The starting design is a 116-residue nanobody modelled against the curli assembly protein CsgC, where it lies across a patch of β-strands and the loops beside them.

Target sequence: MHTLLLLAALSNQITFTTTQQGDIYTVIPQVTLNEPCVCQVQILSVRDGVGGQSHTQQKQTLSLPANQPIELSRLSVNISSEDSVKIIVTVSDGQSLHLSQQWPPSAQ

Starting binder sequence: EVQLVESGGGLVQPGRSLTLSCAASGFTVSDYAMGWYRQAPGKQRELVAAIVDDNEIYADSVKGRFTISRDNAKNSIYLQMNSLRPEDTALYYCAALDDDIDEWYWGQGTQVTVSS

Predicted complex (target, then binder):
């Protein structure tokens, strides 16, 4: 049995590419699908900082192709030691497909 | 009232062509994500083609053979189906998504049967 073939039995998933320069993070959510969809993509950003909590929400409908990672957004956030940011991405086709993923990943 | 009415299905021989039409009322087709879906007996409904903000997408199984188009003057979308195969046999649905309220609208479907 080959482990590589089992990894190729993948699934629909949301992933994040993250780069950092100082306190500035560039977070790029991506989705990889097994089949194309007309999907609603929602991105919720929540910041907890010294002055309290704030949030933003983006929502859009996209035609997403299958079998390749698709960049959903490109987010630049400044995260100092006194702040925290959580980004939640949801992809849904209103039928059987519903994906949700958080950045940063949940702690152990 | 939102309505979607499909037409143009029928029985055709393999290799032939059909054009499906979907007339919309109660909304403007250019304001919605519009698509064609199909369901064969015993299978789940699958996306065939869609147009979202002028971006077209196709299932791999129909790419190169099927073409979706939109006619804003007639408030309609179309599916040109060329080089039809027996595996294209299915009930074809027109669908629209109002993403402001997350509501999907579906037509009643039009049957396409590809058989010798």
């Amino acid at each position: 049995m080959h482990t590589l073939l089992l990894l190729a039995a993948l699934s629909n998933q949301i992933t994040f590419t993250t780069t950092q320069q100082g306190d500035i993070y560039t977070v790029i959510p991506q989705v990889t699908l097994n089949e194309p969809c007309v999907c609603q993509v929602q991105i919720l950003s929540v910041r907890d900082g010294v002055g309290g909590q704030s949030h933003t929400q983006q929502k859009q409908t996209l035609s997403l192709p299958a079998n390749q990672p698709i960049e959903l957004s490109r987010l630049s956030v400044n995260i100092s030691s006194e702040d925290s940011v959580k980004i939640i991405v949801t992809v849904s086709d209103g039928q059987s497909l519903h994906l949700s993923q958080q950045w940063p990943p949940s702690a152990q | 009232e939102v309505q979607l009415v499909e037409s143009g299905g029928g029985l055709v021989q393999p290799g032939r062509s059909l054009t499906l039409s979907c007339a919309a009322s109660g909304f403007t087709v250019s304001d919605y994500a519009m698509g064609w879906y199909r369901q064969a007996p015993g299978k789940q409904r699958e996306l065939v083609a869609a147009i979202v903000d002028d971006n077209e997408i196709y299932a791999d199984s129909v790419k190169g053979r099927f073409t979706i188009s939109r006619d804003n003057a007639k408030n309609s979308i179309y599916l040109q189906m060329n080089s039809l195969r027996p595996e294209d046999t299915a009930l074809y649905y027109c669908a629209a998504l109002d993403d402001d309220i997350d509501e999907w609208y579906w037509g009643q479907g039009t049957q396409v049967t590809v058989s010798s």

Numbering runs sequentially along each chain and follows no antibody scheme. In the binder's CDR2, V52 rests on target V38, T61 and S63, and I57 also leans on target S63. In CDR3, L97 lies against target Q40, D99 and D102 make polar contacts around target Q40, K59 and T61, and W104 covers target V38 and D93. From the framework, L47 meets target P36 and C37, while R45 and W106 reach target Q95.

All structures and effects on binding here are computed judgments of a predicted interface, and none is measured. Each variant is made from, and compared with, the best design so far, called the reference.

## V52L

Binder V52 sits against target strand residues V38, T61 and S63. Does V52L help or hurt?

It is predicted to hurt. The variant has no reliable pose, so its contacts are unknown. Leucine is longer than valine and branches farther out, which may suit this close approach to the strands less well.

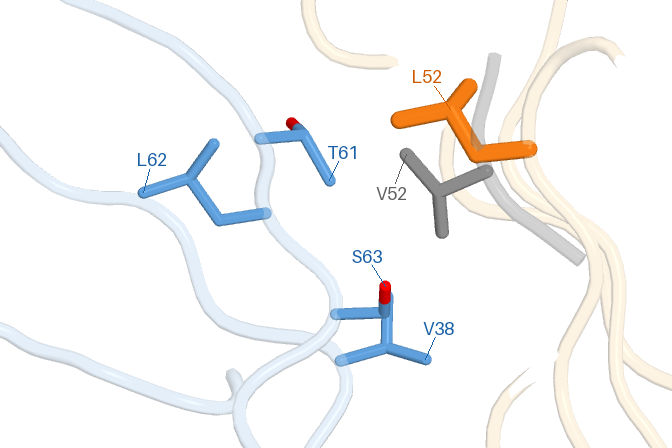
V52L is overlaid on the reference pose, with the old side chain in gray, the new one in orange, and target V38, T61, L62 and S63 in blue. These views use one predicted model apiece and draw its polar contacts as dashes; the text counts only contacts that most of the models share.

## L97Q

In CDR3, binder L97 lies against target Q40. Is the L97Q variant expected to bind more tightly than the reference?

No, predicted binding is weaker, and the binder's placement becomes uncertain. Glutamine could in principle hydrogen-bond with target Q40, but leucine's nonpolar packing surface seems to be worth more.

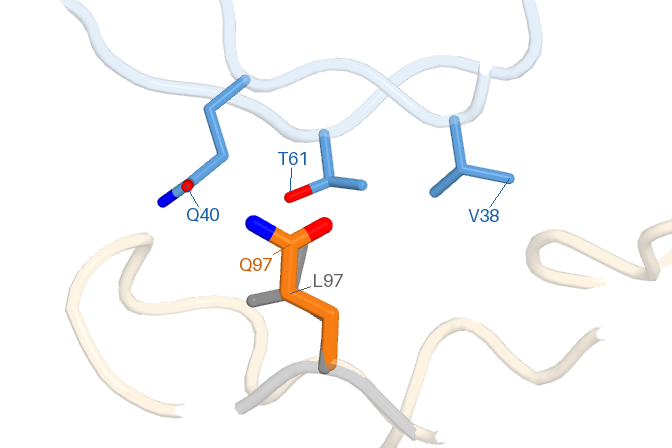
L97Q is overlaid on the reference pose beside target V38, Q40 and T61.

## A59M

Binder A59, in CDR2, only grazes target P36. Does A59M raise, lower or preserve binding?

It lowers predicted binding, and no dependable pose emerges. The nearby proline might look like a partner for methionine, but extra hydrophobic surface apparently gains nothing beside this target loop.

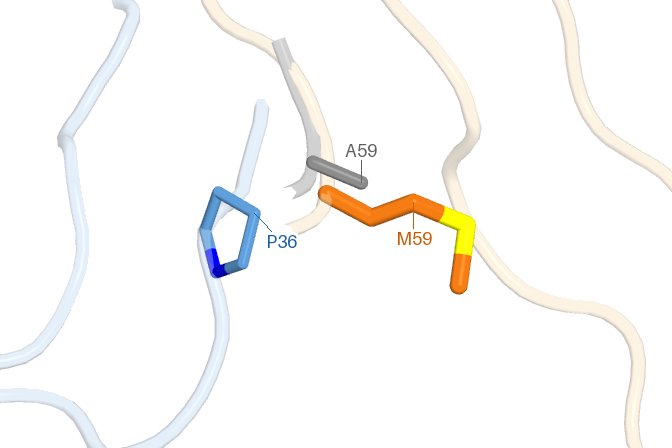
A59M is shown beside target P36.

## A59I

Relative to the reference, where binder A59 just reaches target P36, would A59I be expected to raise or lower binding?

Lower it, most likely. Again the binder cannot be placed with confidence. Flexible methionine and β-branched isoleucine both fall behind alanine, suggesting that the trouble is added nonpolar bulk of either shape.

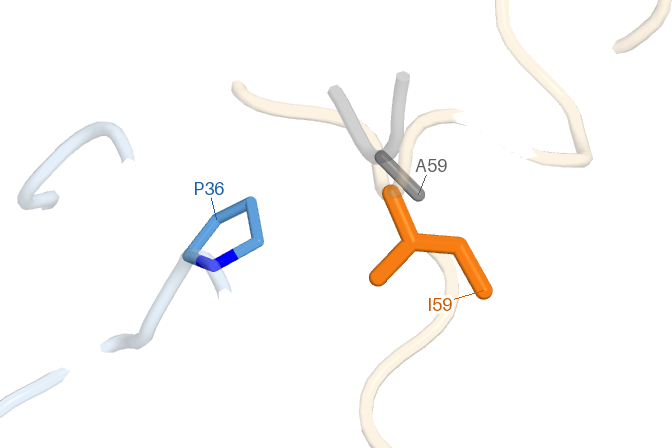
A59I is shown beside target P36.

## D100Q

Binder D100, in CDR3, makes only glancing contact with target K59. Does D100Q help or hurt?

Neither, in the prediction, so the reference keeps its aspartate. Q100 has no consistent partner on the target. The charge here probably contributes little, despite the nearby lysine.

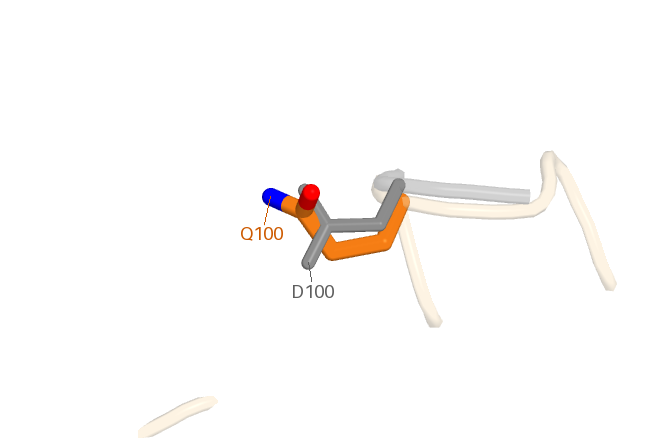
D100Q is shown with no target residue near enough to be drawn.

## L97K

L97K puts a positive charge where the binder's leucine meets target Q40. Is this variant expected to bind more tightly than the reference?

No, modelled binding is weaker, and the pose is too uncertain to read. Like glutamine, lysine has a flexible chain with a polar tip, plausibly a poor replacement for a firm packing surface.

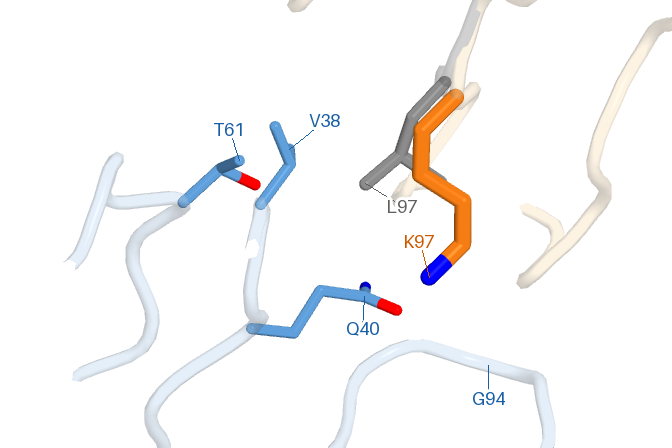
L97K is overlaid on the reference pose with target V38, Q40, T61 and G94.

## L97Y

L97Y replaces the same leucine, beside target Q40, with an aromatic residue. Does it raise, lower or preserve binding?

It raises predicted binding, and this variant becomes the reference. Y97 still lies against target Q40, although binder D102 loses its hydrogen bond to that residue and binder D99 stops packing against target T61. A broad, rigid ring probably covers the glutamine well enough to outweigh those losses.

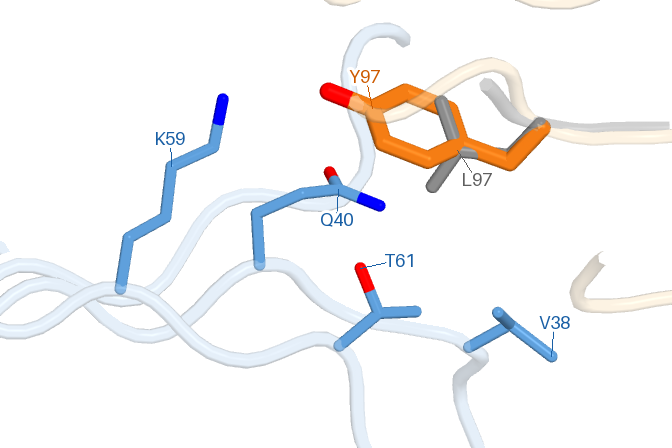
L97Y is shown with target V38, Q40, K59 and T61.

## D102L

Binder D102, in CDR3, forms a salt bridge with target K59. Relative to the new reference, would D102L be expected to raise or lower binding?

Lower it, most likely, and by a wide margin. No trustworthy pose remains. Leucine is close to aspartate in size and shape but has no charge, which points to the salt bridge as the important loss.

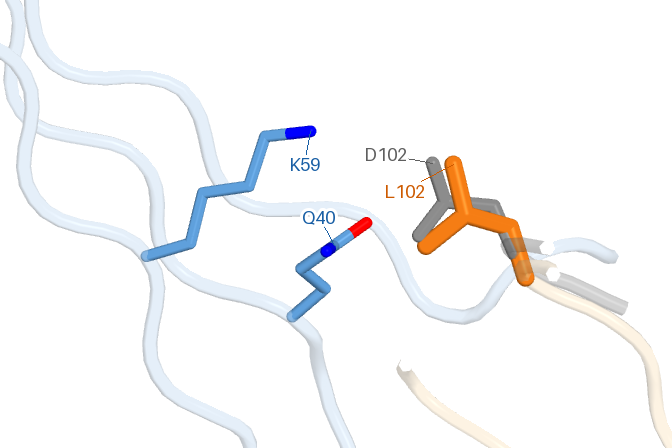
D102L is shown with target Q40 and K59.

## D102W

D102W exchanges the binder aspartate that pairs with target K59 for a large aromatic residue. Does it help or hurt?

It is predicted to hurt badly, leaving the binding geometry unresolved. Tryptophan can engage lysine through a cation–π interaction, but here it seems no better able than leucine to stand in for a negative charge.

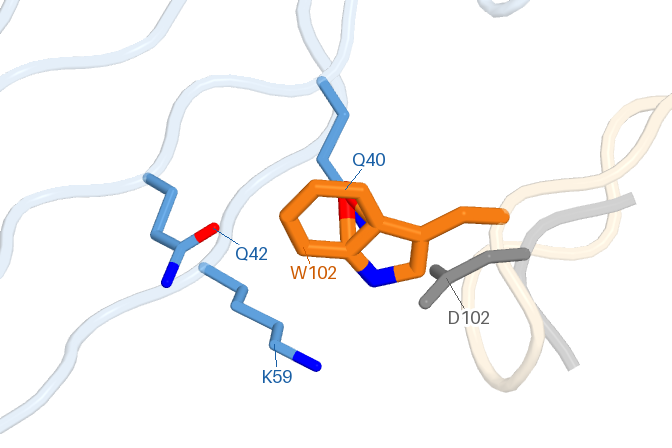
D102W is shown with target Q40, Q42 and K59.

## Y97N

Binder Y97 rests against target Q40. Is the Y97N variant expected to bind more tightly than the reference?

No, predicted binding is much weaker, and the variant has no reliable placement. Asparagine is short and polar, so it presumably cannot supply the surface that the ring lays over the target strand.

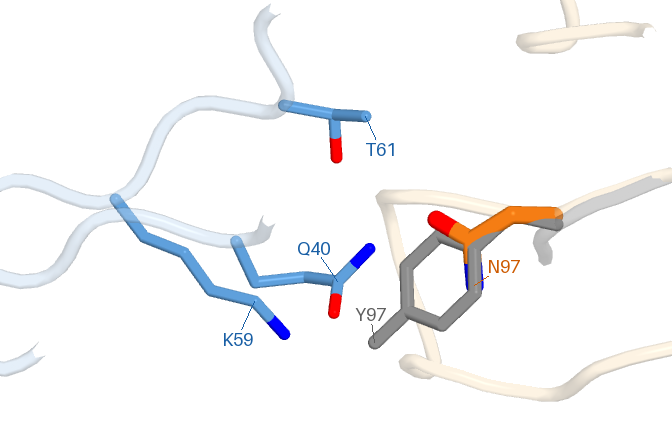
Y97N is overlaid on the reference pose with target Q40, K59 and T61.

## A59R

Binder A59 still only brushes target P36. Does A59R raise, lower or preserve binding?

It raises predicted binding, and the reference now carries L97Y+A59R. R59 forms a salt bridge with target E35, while binder W104 loses its hydrogen bond to the backbone of target D93. A long side chain apparently pays off here when it brings a complementary charge. Methionine and isoleucine offer none, though they were tried before L97Y and are an imperfect comparison.

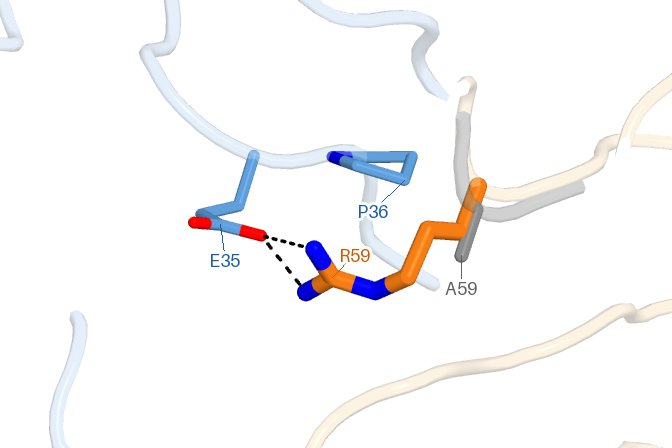
A59R is shown with target E35 and P36.

## W104Y

In the reference, binder W104 of CDR3 presses against target V38. Does W104Y help or hurt?

It hurts predicted binding severely. Y104 hydrogen-bonds to the backbone of target V38 and D93 and lies against target D93 and G94. However, it does not retain the packing on target V38, and binder W106 loses its contact with target Q95. The new hydrogen bonds, which must compete with water, probably cannot repay the lost hydrophobic cover.

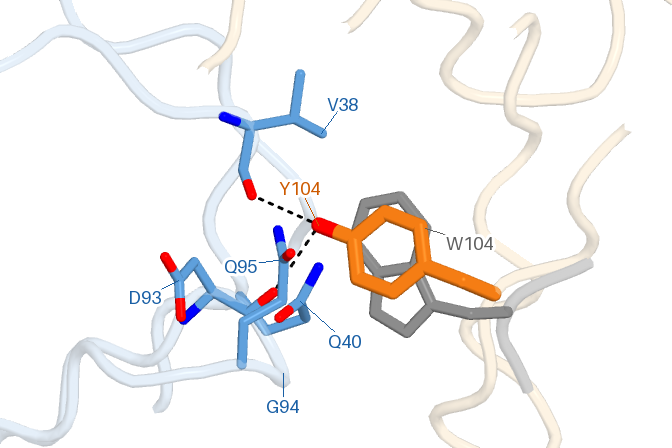
W104Y is shown with target V38, Q40, D93, G94 and Q95.

## W104A

W104A puts a methyl group in place of the binder side chain lying on target V38. Is this variant expected to bind more tightly than the reference?

No, computed binding is far weaker. A104 makes no lasting target contact, binder D102 loses its salt bridge to target K59, and binder V52 comes off target T61. Binder D99 gains a backbone hydrogen bond to target Q40, and binder E46 no longer sits near the like charge of target E35, but these do not compensate. Together, the two variants suggest that tryptophan both covers the valine and helps seat the surrounding interface.

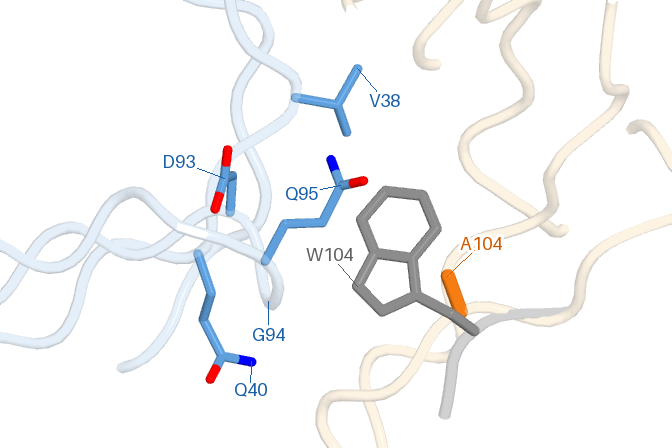
W104A is shown with target V38, Q40, D93, G94 and Q95.

## Y97Q

The ring of binder Y97 remains against target Q40. Does Y97Q raise, lower or preserve binding?

It lowers predicted binding sharply. Q97 hydrogen-bonds to target T61 but gives up the packing on target Q40. Elsewhere, binder W104 gains contact with target D93 and binder V52 loses contact with target L62. As with the other substitutions at this position, broad packing appears to matter more than a polar tip.

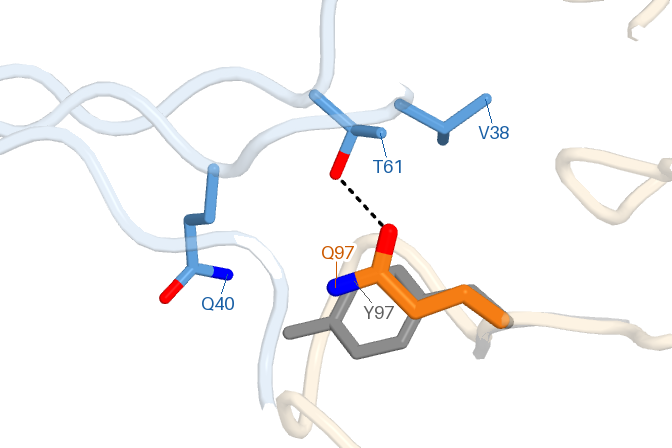
Y97Q is shown with target V38, Q40 and T61.

## I57V

Binder I57, in CDR2, now touches target S63 and L64. Relative to the reference, would I57V be expected to raise or lower binding?

Raise it, most likely, and I57V joins the reference. V57 lies against target S63 and P65, and binder N55 gains a backbone hydrogen bond to target S63. Removing one carbon while keeping the β-branch may let CDR2 settle closer to the strand.

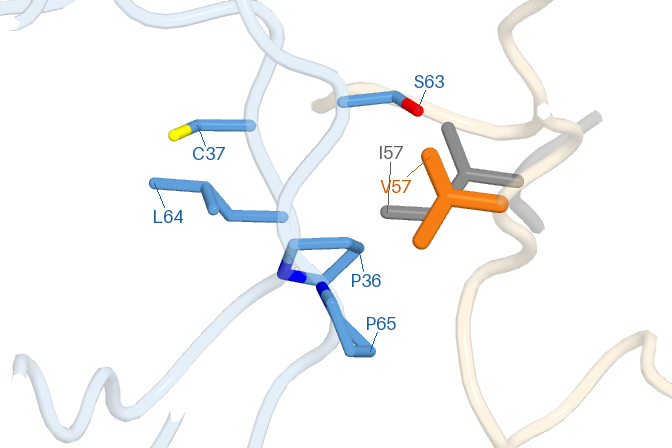
I57V is shown with target P36, C37, S63, L64 and P65.

## D99S

Binder D99, in CDR3, makes a backbone hydrogen bond to target K59 and also hydrogen-bonds to target T61. Does D99S help or hurt?

Neither: predicted binding is about the same, and the reference stands. S99 only skims target Q40 and T61, and binder D102 loses its salt bridge to target K59. Meanwhile, binder Y37 gains a hydrogen bond to target Q95, and binder W104 regains one to the backbone of target D93. These gains may offset the losses, so the salt bridge does not seem indispensable in every setting.

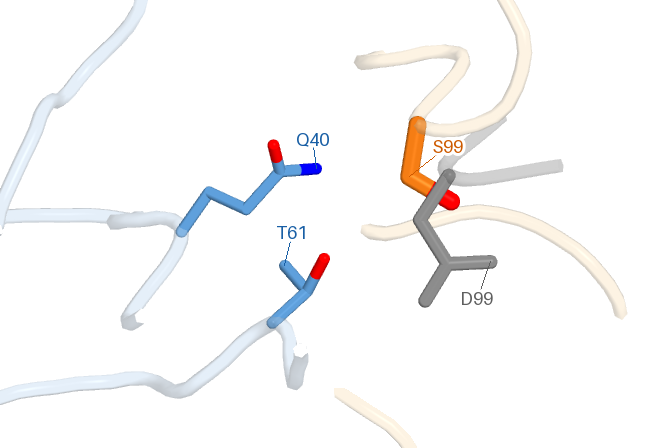
D99S is shown with target Q40 and T61.

## A33T

Binder A33, in CDR1, lightly touches target V38 and T61. Is the A33T variant expected to bind more tightly than the reference?

No, predicted binding is much weaker. T33 does pack against target V38, but the binder loses the N55 hydrogen bond to target S63, the V57 contact with target P65 and the D99 hydrogen bond to target T61. The larger side chain may act as a wedge, making one local contact while lifting both neighbouring loops.

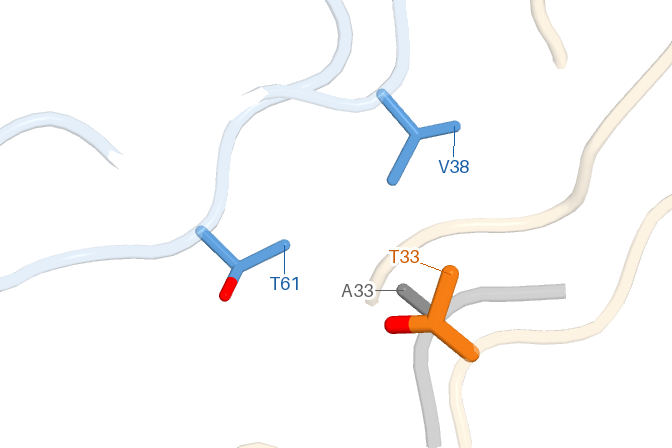
A33T is shown with target V38 and T61.

## The resulting design

The best design overall is I57V+A59R+L97Y. It is predicted to bind far better than the start, with moderate confidence in the modelled interface.

Final binder sequence: EVQLVESGGGLVQPGRSLTLSCAASGFTVSDYAMGWYRQAPGKQRELVAAIVDDNEVYRDSVKGRFTISRDNAKNSIYLQMNSLRPEDTALYYCAAYDDDIDEWYWGQGTQVTVSS

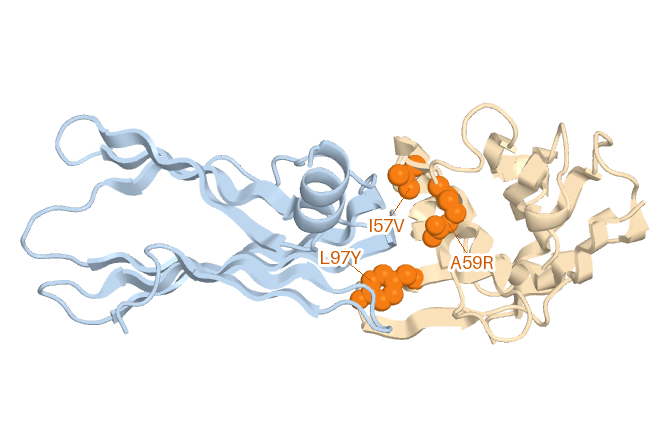
The whole final complex is shown with the target in pale blue, the binder in pale orange, and the side chains changed by I57V+A59R+L97Y as orange spheres.

## What CsgC wants from a binder

The predictions favor broad aromatic side chains over the target's strands, with binder Y97 on target Q40 and T61 and binder W104 on target V38. They also favor complementary charges around that patch, with binder R59 facing target E35 and binder D102 facing target K59.

Compact side chains fare best where CDR1 and CDR2 approach the strands: alanine at binder position 33 and valine at 52 and 57. Binder positions 99 and 100 each tolerate the one neutral polar substitution tried. Framework L47 and W106 add packing against target P36, C37 and Q95, though neither is varied here.

The predictions argue against extra bulk at binder positions 33 and 52, larger nonpolar residues at 59, and hydrophobic replacements for the charge at 102. They also disfavor trading the packing of binder Y97 or W104 for smaller or more polar side chains, even ones that make new hydrogen bonds.